# A nanobody against the helical face of a Catenulispora carrier domain

The nanobody covers a mostly helical patch of a carrier domain-containing protein from Catenulispora, with a nonpolar middle and charged edges. Structures and outcomes here are computed, not measured: each effect on binding is read from a predicted complex and the rating of its interface.

Target sequence: MPDVNVSVRTPAEDLTEPAALADRVAAVFGKRLDVPDYGPDDDFFGRGGSSFLAALCVADLKKAGLTLAIQDVFLAKTPRAVAERIAAPQKVR

Starting nanobody: QVQLQESGGGLVQAGGSLRLSCAASGTIFSINGMGWYRQAPGKEREFVAAIVIGDFTVYADSVKGRFTISRDNAKNTVYLQMNSLKPEDTAVYYCAVDQRPSPGSRPKLYWGQGTQVTVSS

Structure prediction before any mutation:
Amino acid sequence: MPDVNVSVRTPAEDLTEPAALADRVAAVFGKRLDVPDYGPDDDFFGRGGSSFLAALCVADLKKAGLTLAIQDVFLAKTPRAVAERIAAPQKVR
Amino acid sequence: QVQLQESGGGLVQAGGSLRLSCAASGTIFSINGMGWYRQAPGKEREFVAAIVIGDFTVYADSVKGRFTISRDNAKNTVYLQMNSLKPEDTAVYYCAVDQRPSPGSRPKLYWGQGTQVTVSS
Repeated sequence: MPDVNVSVRTPAEDLTEPAALADRVAAVFGKRLDVPDYGPDDDFFGRGGSSFLAALCVADLKKAGLTLAIQDVFLAKTPRAVAERIAAPQKVR
Repeated sequence: QVQLQESGGGLVQAGGSLRLSCAASGTIFSINGMGWYRQAPGKEREFVAAIVIGDFTVYADSVKGRFTISRDNAKNTVYLQMNSLKPEDTAVYYCAVDQRPSPGSRPKLYWGQGTQVTVSS
């Protein structure tokens, strides 16, 4: 009888991988907005976000060791685009 | 439902300090975040600072190093210590609170009525 039949890959731990980072950002946004299926392409403001909720999400991301400015949420709007901004060095614009 | 009581505003000379307080009362189930915004005459309301559970904080670049946000969980109160004040800090300061008013409700954002801060040169 074969004894192994499950192989589970969990890419969420590699926050240098863009998809995993986008999923972490989506989890943070979804928790703050009370949207359990928050997707990596969901517009934060279209799902009920506000400037204050964006600030709280930035603080939550900081708690998770991820740094971005509040402006990055306004400009990027989606977890995928936010993740791209976190991964790329950003200076004064 | 929930009431936000701001205090501590006033007139101060440049270089001076003020401490703002905002106490939340009324129907409160859980507070998930608190913060401060400000609005100068003729300008849009701008973010100042926020604090979440675990005391992680976020500040606007214009106030970093001069302002400190803190909270007292037992009193449902958030504070803003404002040091090295500049005339550019003159504004009405608004308290903001994100909280659930009951179990199972969506989080809601509540604003105070504001307290005036005036920094003279």

Numbering runs sequentially along each chain, without an antibody scheme. Replacements are always in the binder.

Initially, the binder's framework Tyr37 hydrogen-bonds to target Ser51 and the backbone of target Phe52, while framework Phe47 lies against target Ala55 and Ile70. CDR2 covers target Leu56 through Lys63, and CDR3 reaches target Phe52, Arg32 and Asp34.

## The surface around target Phe52 and Leu56

Round 1 makes p.Val52Thr + p.Asp98Asn + p.Arg106Lys. Binder Val52, in CDR2, rests on target Leu56 and Ala59. In CDR3, Asp98 touches target Leu56 and forms a salt bridge with target Arg32, and Arg106 meets target Asp34.

The variant ranks better and becomes the running best. Thr52 makes only glancing contacts, Asn98 trades the salt bridge for contact with target Phe52, and Lys106 hydrogen-bonds to the backbone of target Asp34. Binder Ala50, Phe56 and Val58 also gain contacts, suggesting a closer fit, though no single replacement can take the credit.

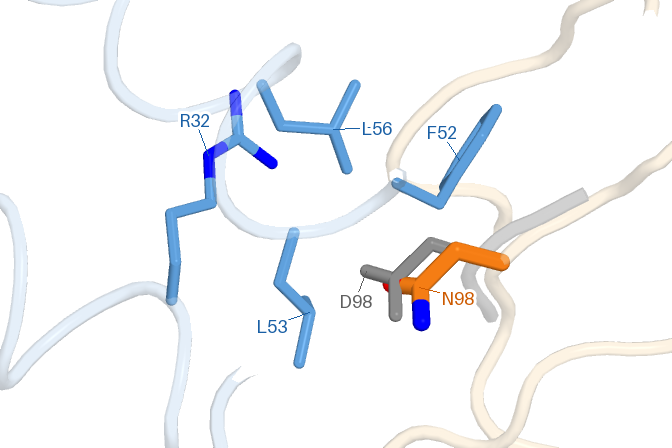
The p.Asp98Asn site, with the old side chain gray, the new one orange, and target Arg32, Phe52, Leu53 and Leu56 blue. Throughout, dashed lines are the polar contacts of just the one model drawn; the text goes by what most predictions agree on, which may be fewer bonds.

Round 2 tries p.Leu109Lys, at a CDR3 leucine lying against target Phe52. It scores far below the running best, and no reliable binding pose emerges. A charged amine is probably a poor substitute for hydrocarbon beside this ring.

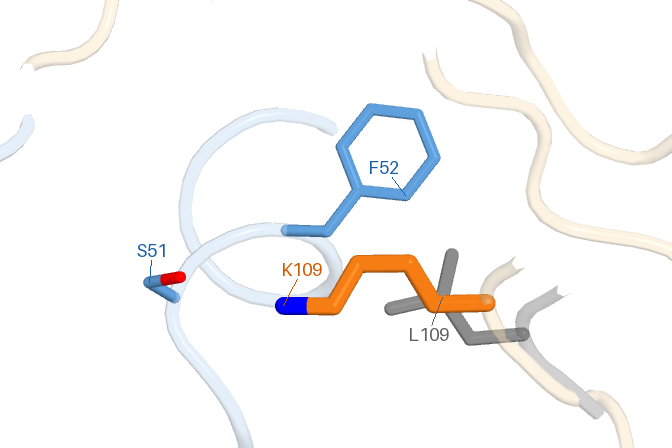
p.Leu109Lys beside target Ser51 and Phe52.

Round 3 pairs p.Thr52Leu + p.Phe56Met in CDR2. Thr52 grazes target Arg32, Leu56, Ala59 and Asp60, while Phe56 leans on target Ala59, Lys62 and Lys63. This is a far poorer predicted binder, with no dependable placement. Leucine may crowd the helix, but the methionine could also be responsible.

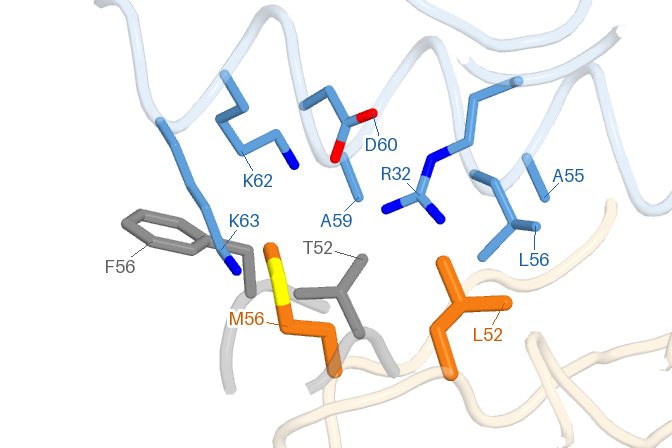
p.Thr52Leu + p.Phe56Met along target Leu56, Ala59, Lys62 and Lys63.

In round 4, p.Asn98Glu alters the side chain touching target Phe52 and Leu56. It ranks worse. Glu98 hydrogen-bonds to target Ser50 and contacts target Phe52 and Leu53, while binder Phe56 loses target Lys62. A longer, charged side chain may sit awkwardly on this nonpolar surface.

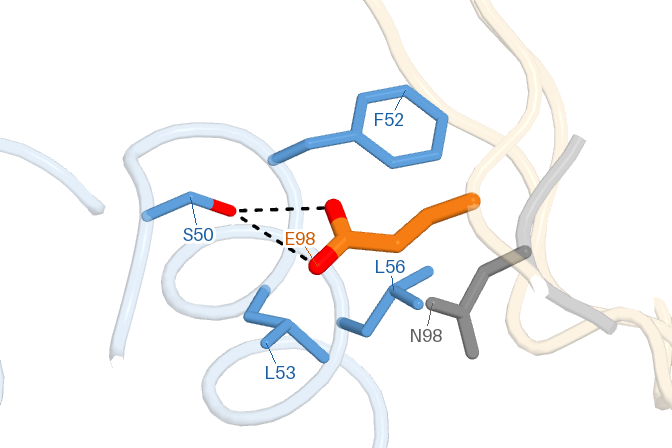
p.Asn98Glu among target Ser50, Phe52, Leu53 and Leu56.

Round 5 combines p.Val58Leu + p.Leu109Trp. The CDR2 valine sits against target Ala55, Val58 and Ala59, and the leucine against target Phe52. The pair is far inferior by the score, and the pose becomes uncertain. Both side chains grow, so either might overfill its site.

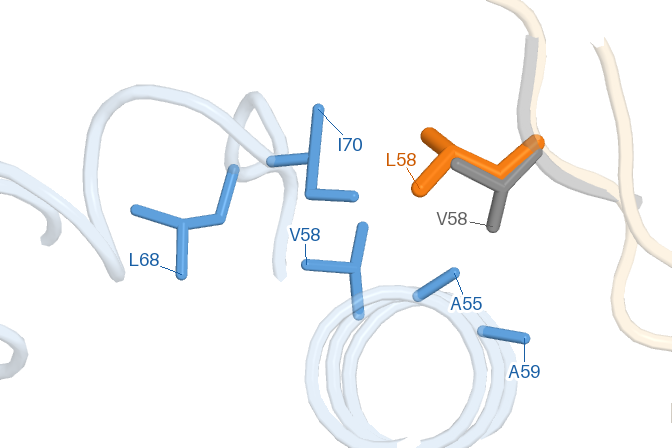
p.Val58Leu, laid onto the earlier design's pose, near target Ala55, Val58, Ala59 and Ile70.

## The Asp34 and Lys62 edges and the helix between

Round 6 brings p.Gly35Leu + p.Arg100Pro + p.Pro107Arg. Gly35, in CDR1, skims target Phe52. In CDR3, Arg100 forms a salt bridge with target Asp34, which Pro107 also touches. The design ranks far worse and cannot be placed with confidence. Losing the bridge, adding bulk at position 35 and relocating a proline are all plausible causes.

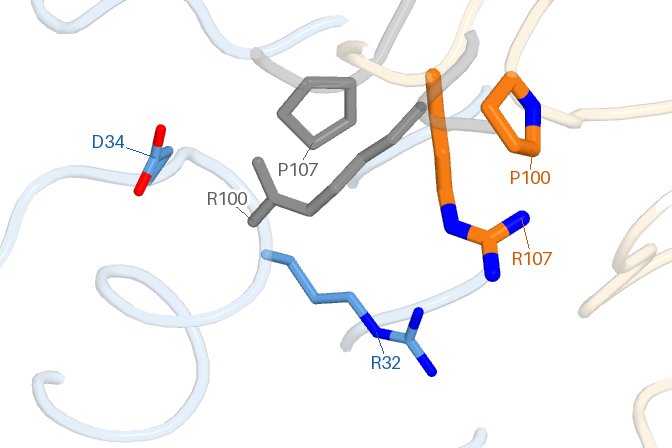
p.Pro107Arg and p.Arg100Pro beside target Arg32 and Asp34.

Round 7 applies p.Phe56Leu to the ring lying over target Ala59, Lys62 and Lys63. It ranks about the same, and the running best stands. Leu56 keeps target Ala59 and Lys63, so an aromatic ring seems unnecessary here.

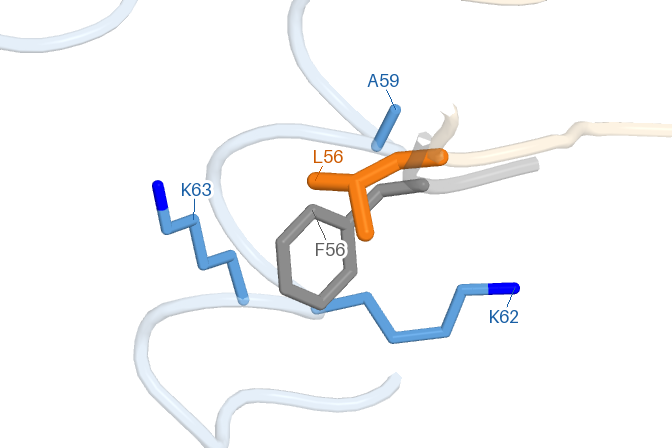
p.Phe56Leu with target Ala59, Lys62 and Lys63.

With p.Asn98Gly, round 8 removes the side chain that meets target Phe52 and Leu56. The result is a poorer predicted binder. Gly98 only brushes target Phe52, and binder Ala50 loses its contact with that ring. Asparagine probably fills useful space without adding charge.

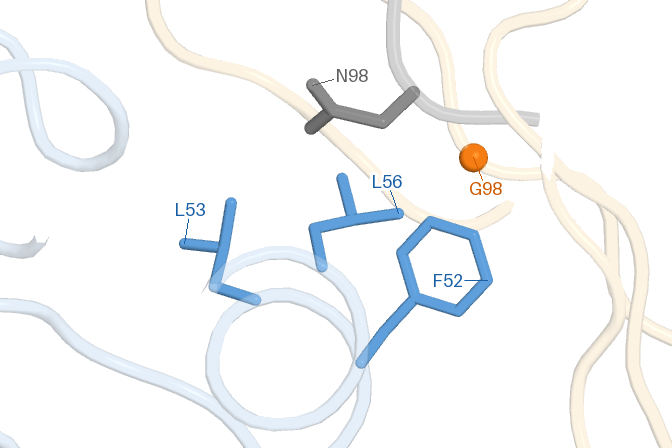
p.Asn98Gly near target Phe52, Leu53 and Leu56.

Round 9 makes p.Pro107Ile + p.Leu109Trp, where the old residues touch target Asp34 and Phe52, respectively. It scores far below the running best and yields no trustworthy pose. Tryptophan may be too large, but it is never tested alone, and removing the proline could reshape CDR3.

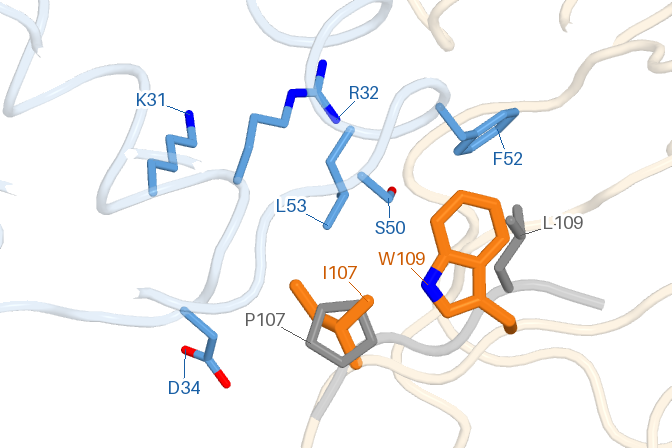
p.Pro107Ile + p.Leu109Trp around target Arg32, Asp34, Phe52 and Leu53.

Round 10 puts p.Leu109Met at the leucine beside target Phe52. This is a better predicted binder and the new running best. Met109 retains that contact, while binder Pro107 eases away from target Asp34. Methionine is flexible yet, unlike lysine, uncharged, which may let it settle better against the ring.

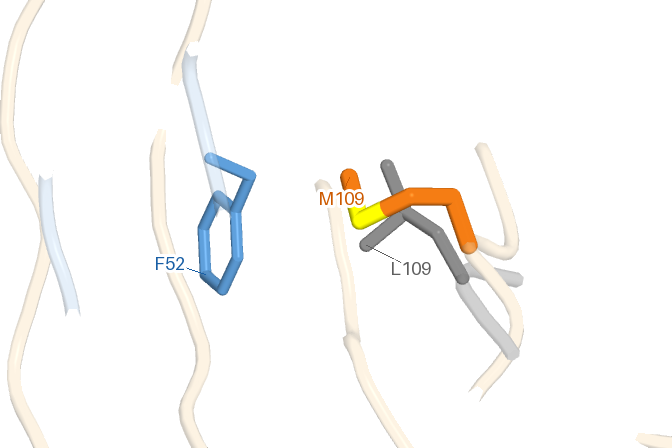
p.Leu109Met next to target Phe52.

Round 11 joins p.Ile53Pro + p.Phe56Ile in CDR2. Ile53 by now has no consistent target contact, and Phe56 covers target Ala59, Lys62 and Lys63. The variant ranks far better, and both replacements enter the running best.

Ile56 holds target Ala59 and Lys62, whereas Pro53 makes no lasting contact, so contacts alone do not explain the gain. Proline may stiffen the loop in a useful shape, and isoleucine may suit the hydrocarbon stem of the lysine. Neither is tested separately.

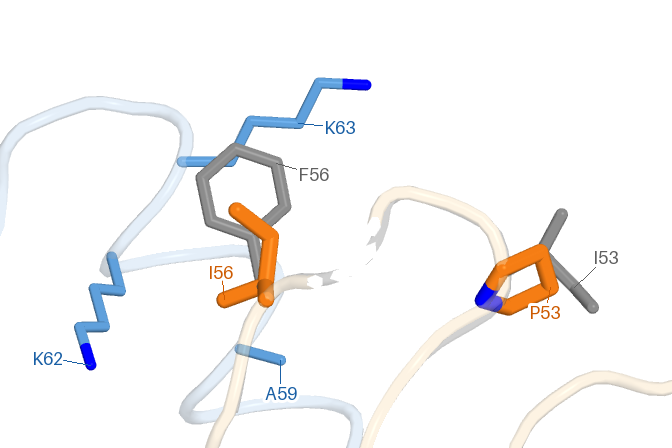
p.Ile53Pro + p.Phe56Ile by target Ala59, Lys62 and Lys63.

Round 12 tests p.Pro107Leu, at a proline now just skirting target Arg32 and Asp34. It is far inferior by the score. Leu107 remains peripheral, grazing those residues and target Leu33, and binder Asn32 actually gains hydrogen bonds to target Arg32. The contacts do not account for the drop; proline's value may lie in shaping CDR3.

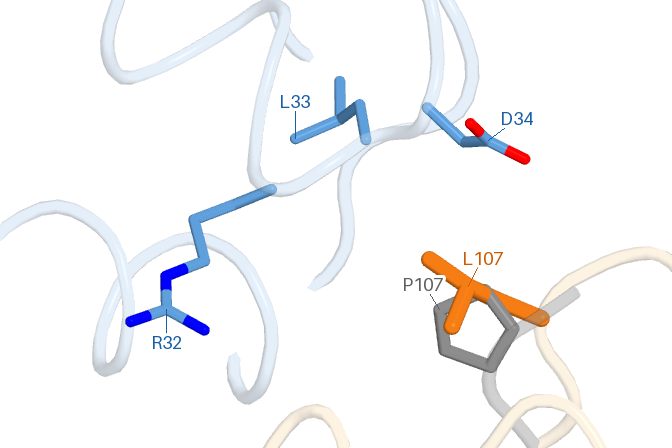
p.Pro107Leu alongside target Arg32, Leu33 and Asp34.

## The helical face from Phe52 to Ala59

Round 13 introduces p.Val58Leu + p.Ala96Ser. The valine nestles against target Ala55, Val58 and Ala59, and the CDR3 alanine lightly touches target Phe52. The design ranks far worse, without a credible pose. Leucine at 58 again accompanies a large drop, though a hydroxyl near the ring might also be costly.

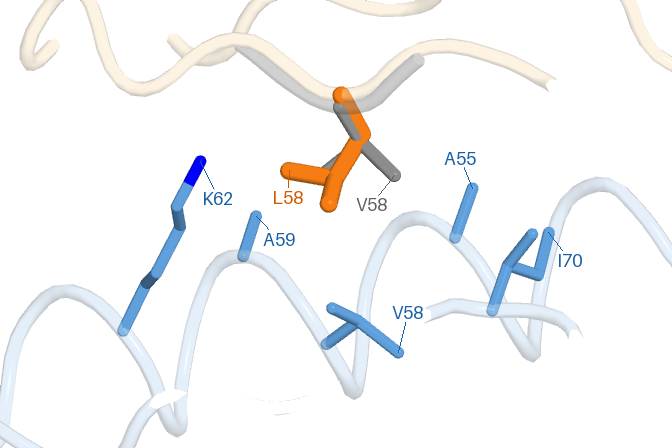
p.Val58Leu facing target Ala55, Val58, Ala59, Lys62 and Ile70.

In round 14, p.Ala50Trp enlarges a CDR2 residue in direct contact with target Phe52. It scores far below the running best, and the prediction finds no convincing complex. There is probably no room for an indole where a methyl group already reaches the target.

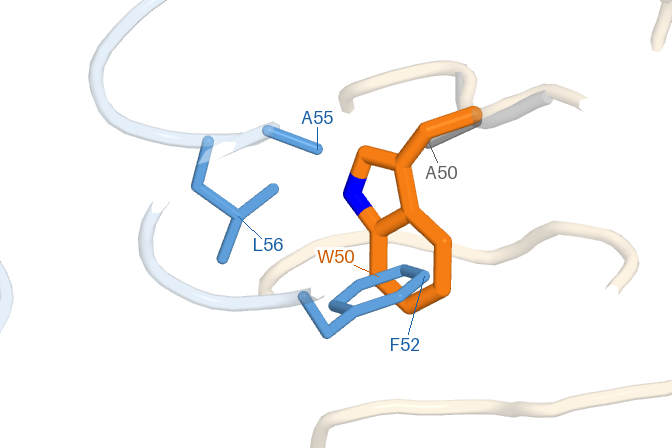
p.Ala50Trp, laid onto the earlier design's pose, with target Phe52, Ala55 and Leu56.

Round 15 makes p.Ile56Val + p.Val58Ile + p.Ala96Gly. Ile56 contacts target Ala59 and Lys62, binder Val58 meets target Ala55, Val58 and Ala59, and Ala96 brushes target Phe52. This is a far poorer predicted binder.

Val56 loses target Lys62, Gly96 has no steady partner, and Ile58 keeps the valine's contacts, while binder Pro107 regains target Asp34. Trimming two side chains may loosen the fit, although the larger residue at 58 could contribute too.

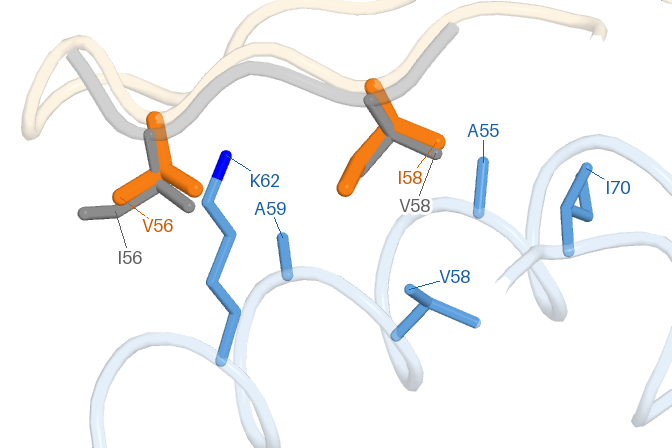
p.Ile56Val and p.Val58Ile against target Ala55, Val58, Ala59 and Lys62.

Round 16 tries p.Gly35Val + p.Tyr59Arg. The glycine lies at the fringe of target Phe52, and the CDR2 tyrosine at the fringe of target Ile70. The pair ranks far worse and leaves the binding mode unresolved. A side chain at 35 may crowd the ring, but the arginine's part cannot be separated out.

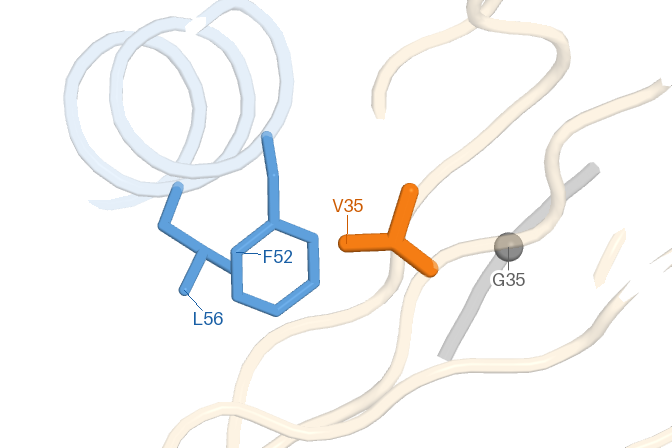
p.Gly35Val near target Phe52 and Leu56.

## The Arg32 and Asp34 edge

Round 17 restores the starting residue with p.Lys106Arg, where lysine now only grazes target Asp34. The score is essentially level, and the running best keeps lysine. Arg106 has no persistent target contact, suggesting that either basic residue serves at this margin.

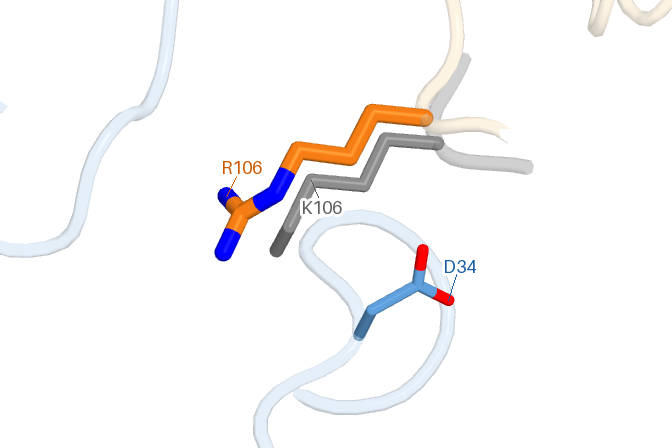
p.Lys106Arg with target Asp34.

Round 18 combines p.Asn32Tyr + p.Asn98Asp. Asn32, in CDR1, lightly meets target Arg32 and Leu56, and Asn98 rests on target Phe52. The variant is far inferior by the score, with no secure pose. Aspartate is compatible with the starting complex, so the tyrosine's bulk is suspect, though the restored charge may also hurt.

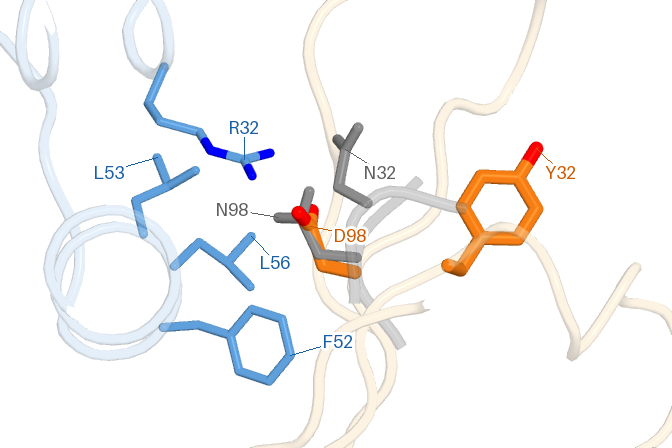
p.Asn32Tyr + p.Asn98Asp among target Arg32, Phe52, Leu53 and Leu56.

## The whole interface

The overall best is the round 11 design, carrying p.Val52Thr + p.Ile53Pro + p.Phe56Ile + p.Asp98Asn + p.Arg106Lys + p.Leu109Met. It ranks far better than the start, with a confidently predicted interface.

Final nanobody: QVQLQESGGGLVQAGGSLRLSCAASGTIFSINGMGWYRQAPGKEREFVAAITPGDITVYADSVKGRFTISRDNAKNTVYLQMNSLKPEDTAVYYCAVNQRPSPGSKPKMYWGQGTQVTVSS

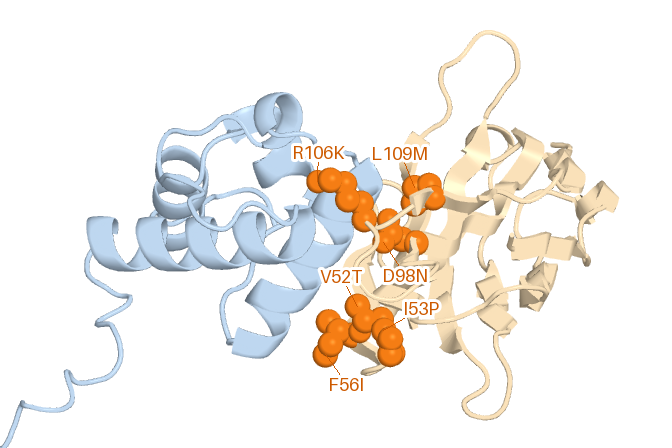
The final complex, with the target pale blue, the binder pale orange, and side chains that differ from the start as orange spheres.

The predictions favor a snug, uncharged surround for target Phe52, built from binder Tyr37, small Ala50, neutral Asn98 and flexible Met109, with Tyr37 also supplying hydrogen bonds. Along the helix they favor nonpolar side chains: binder Phe47 on target Ala55 and Ile70, binder Val58 on target Ala55, Val58 and Ala59, and binder Ile56 on target Ala59 and Lys62.

Polar contacts line the edges. Binder Thr57 makes a backbone hydrogen bond to target Lys62, and binder Arg100 pairs with target Asp34. Binder Asp61 pairs with target Arg93, although binder Lys64 puts a like charge close by. Binder Pro107, and possibly Pro53, seem to matter through loop shape.

The predictions disfavor lysine at binder position 109, glutamate or glycine at 98, tryptophan at 50 and leucine at 107. Added bulk at binder positions 35 and 58 also looks risky, though it is only seen alongside other replacements.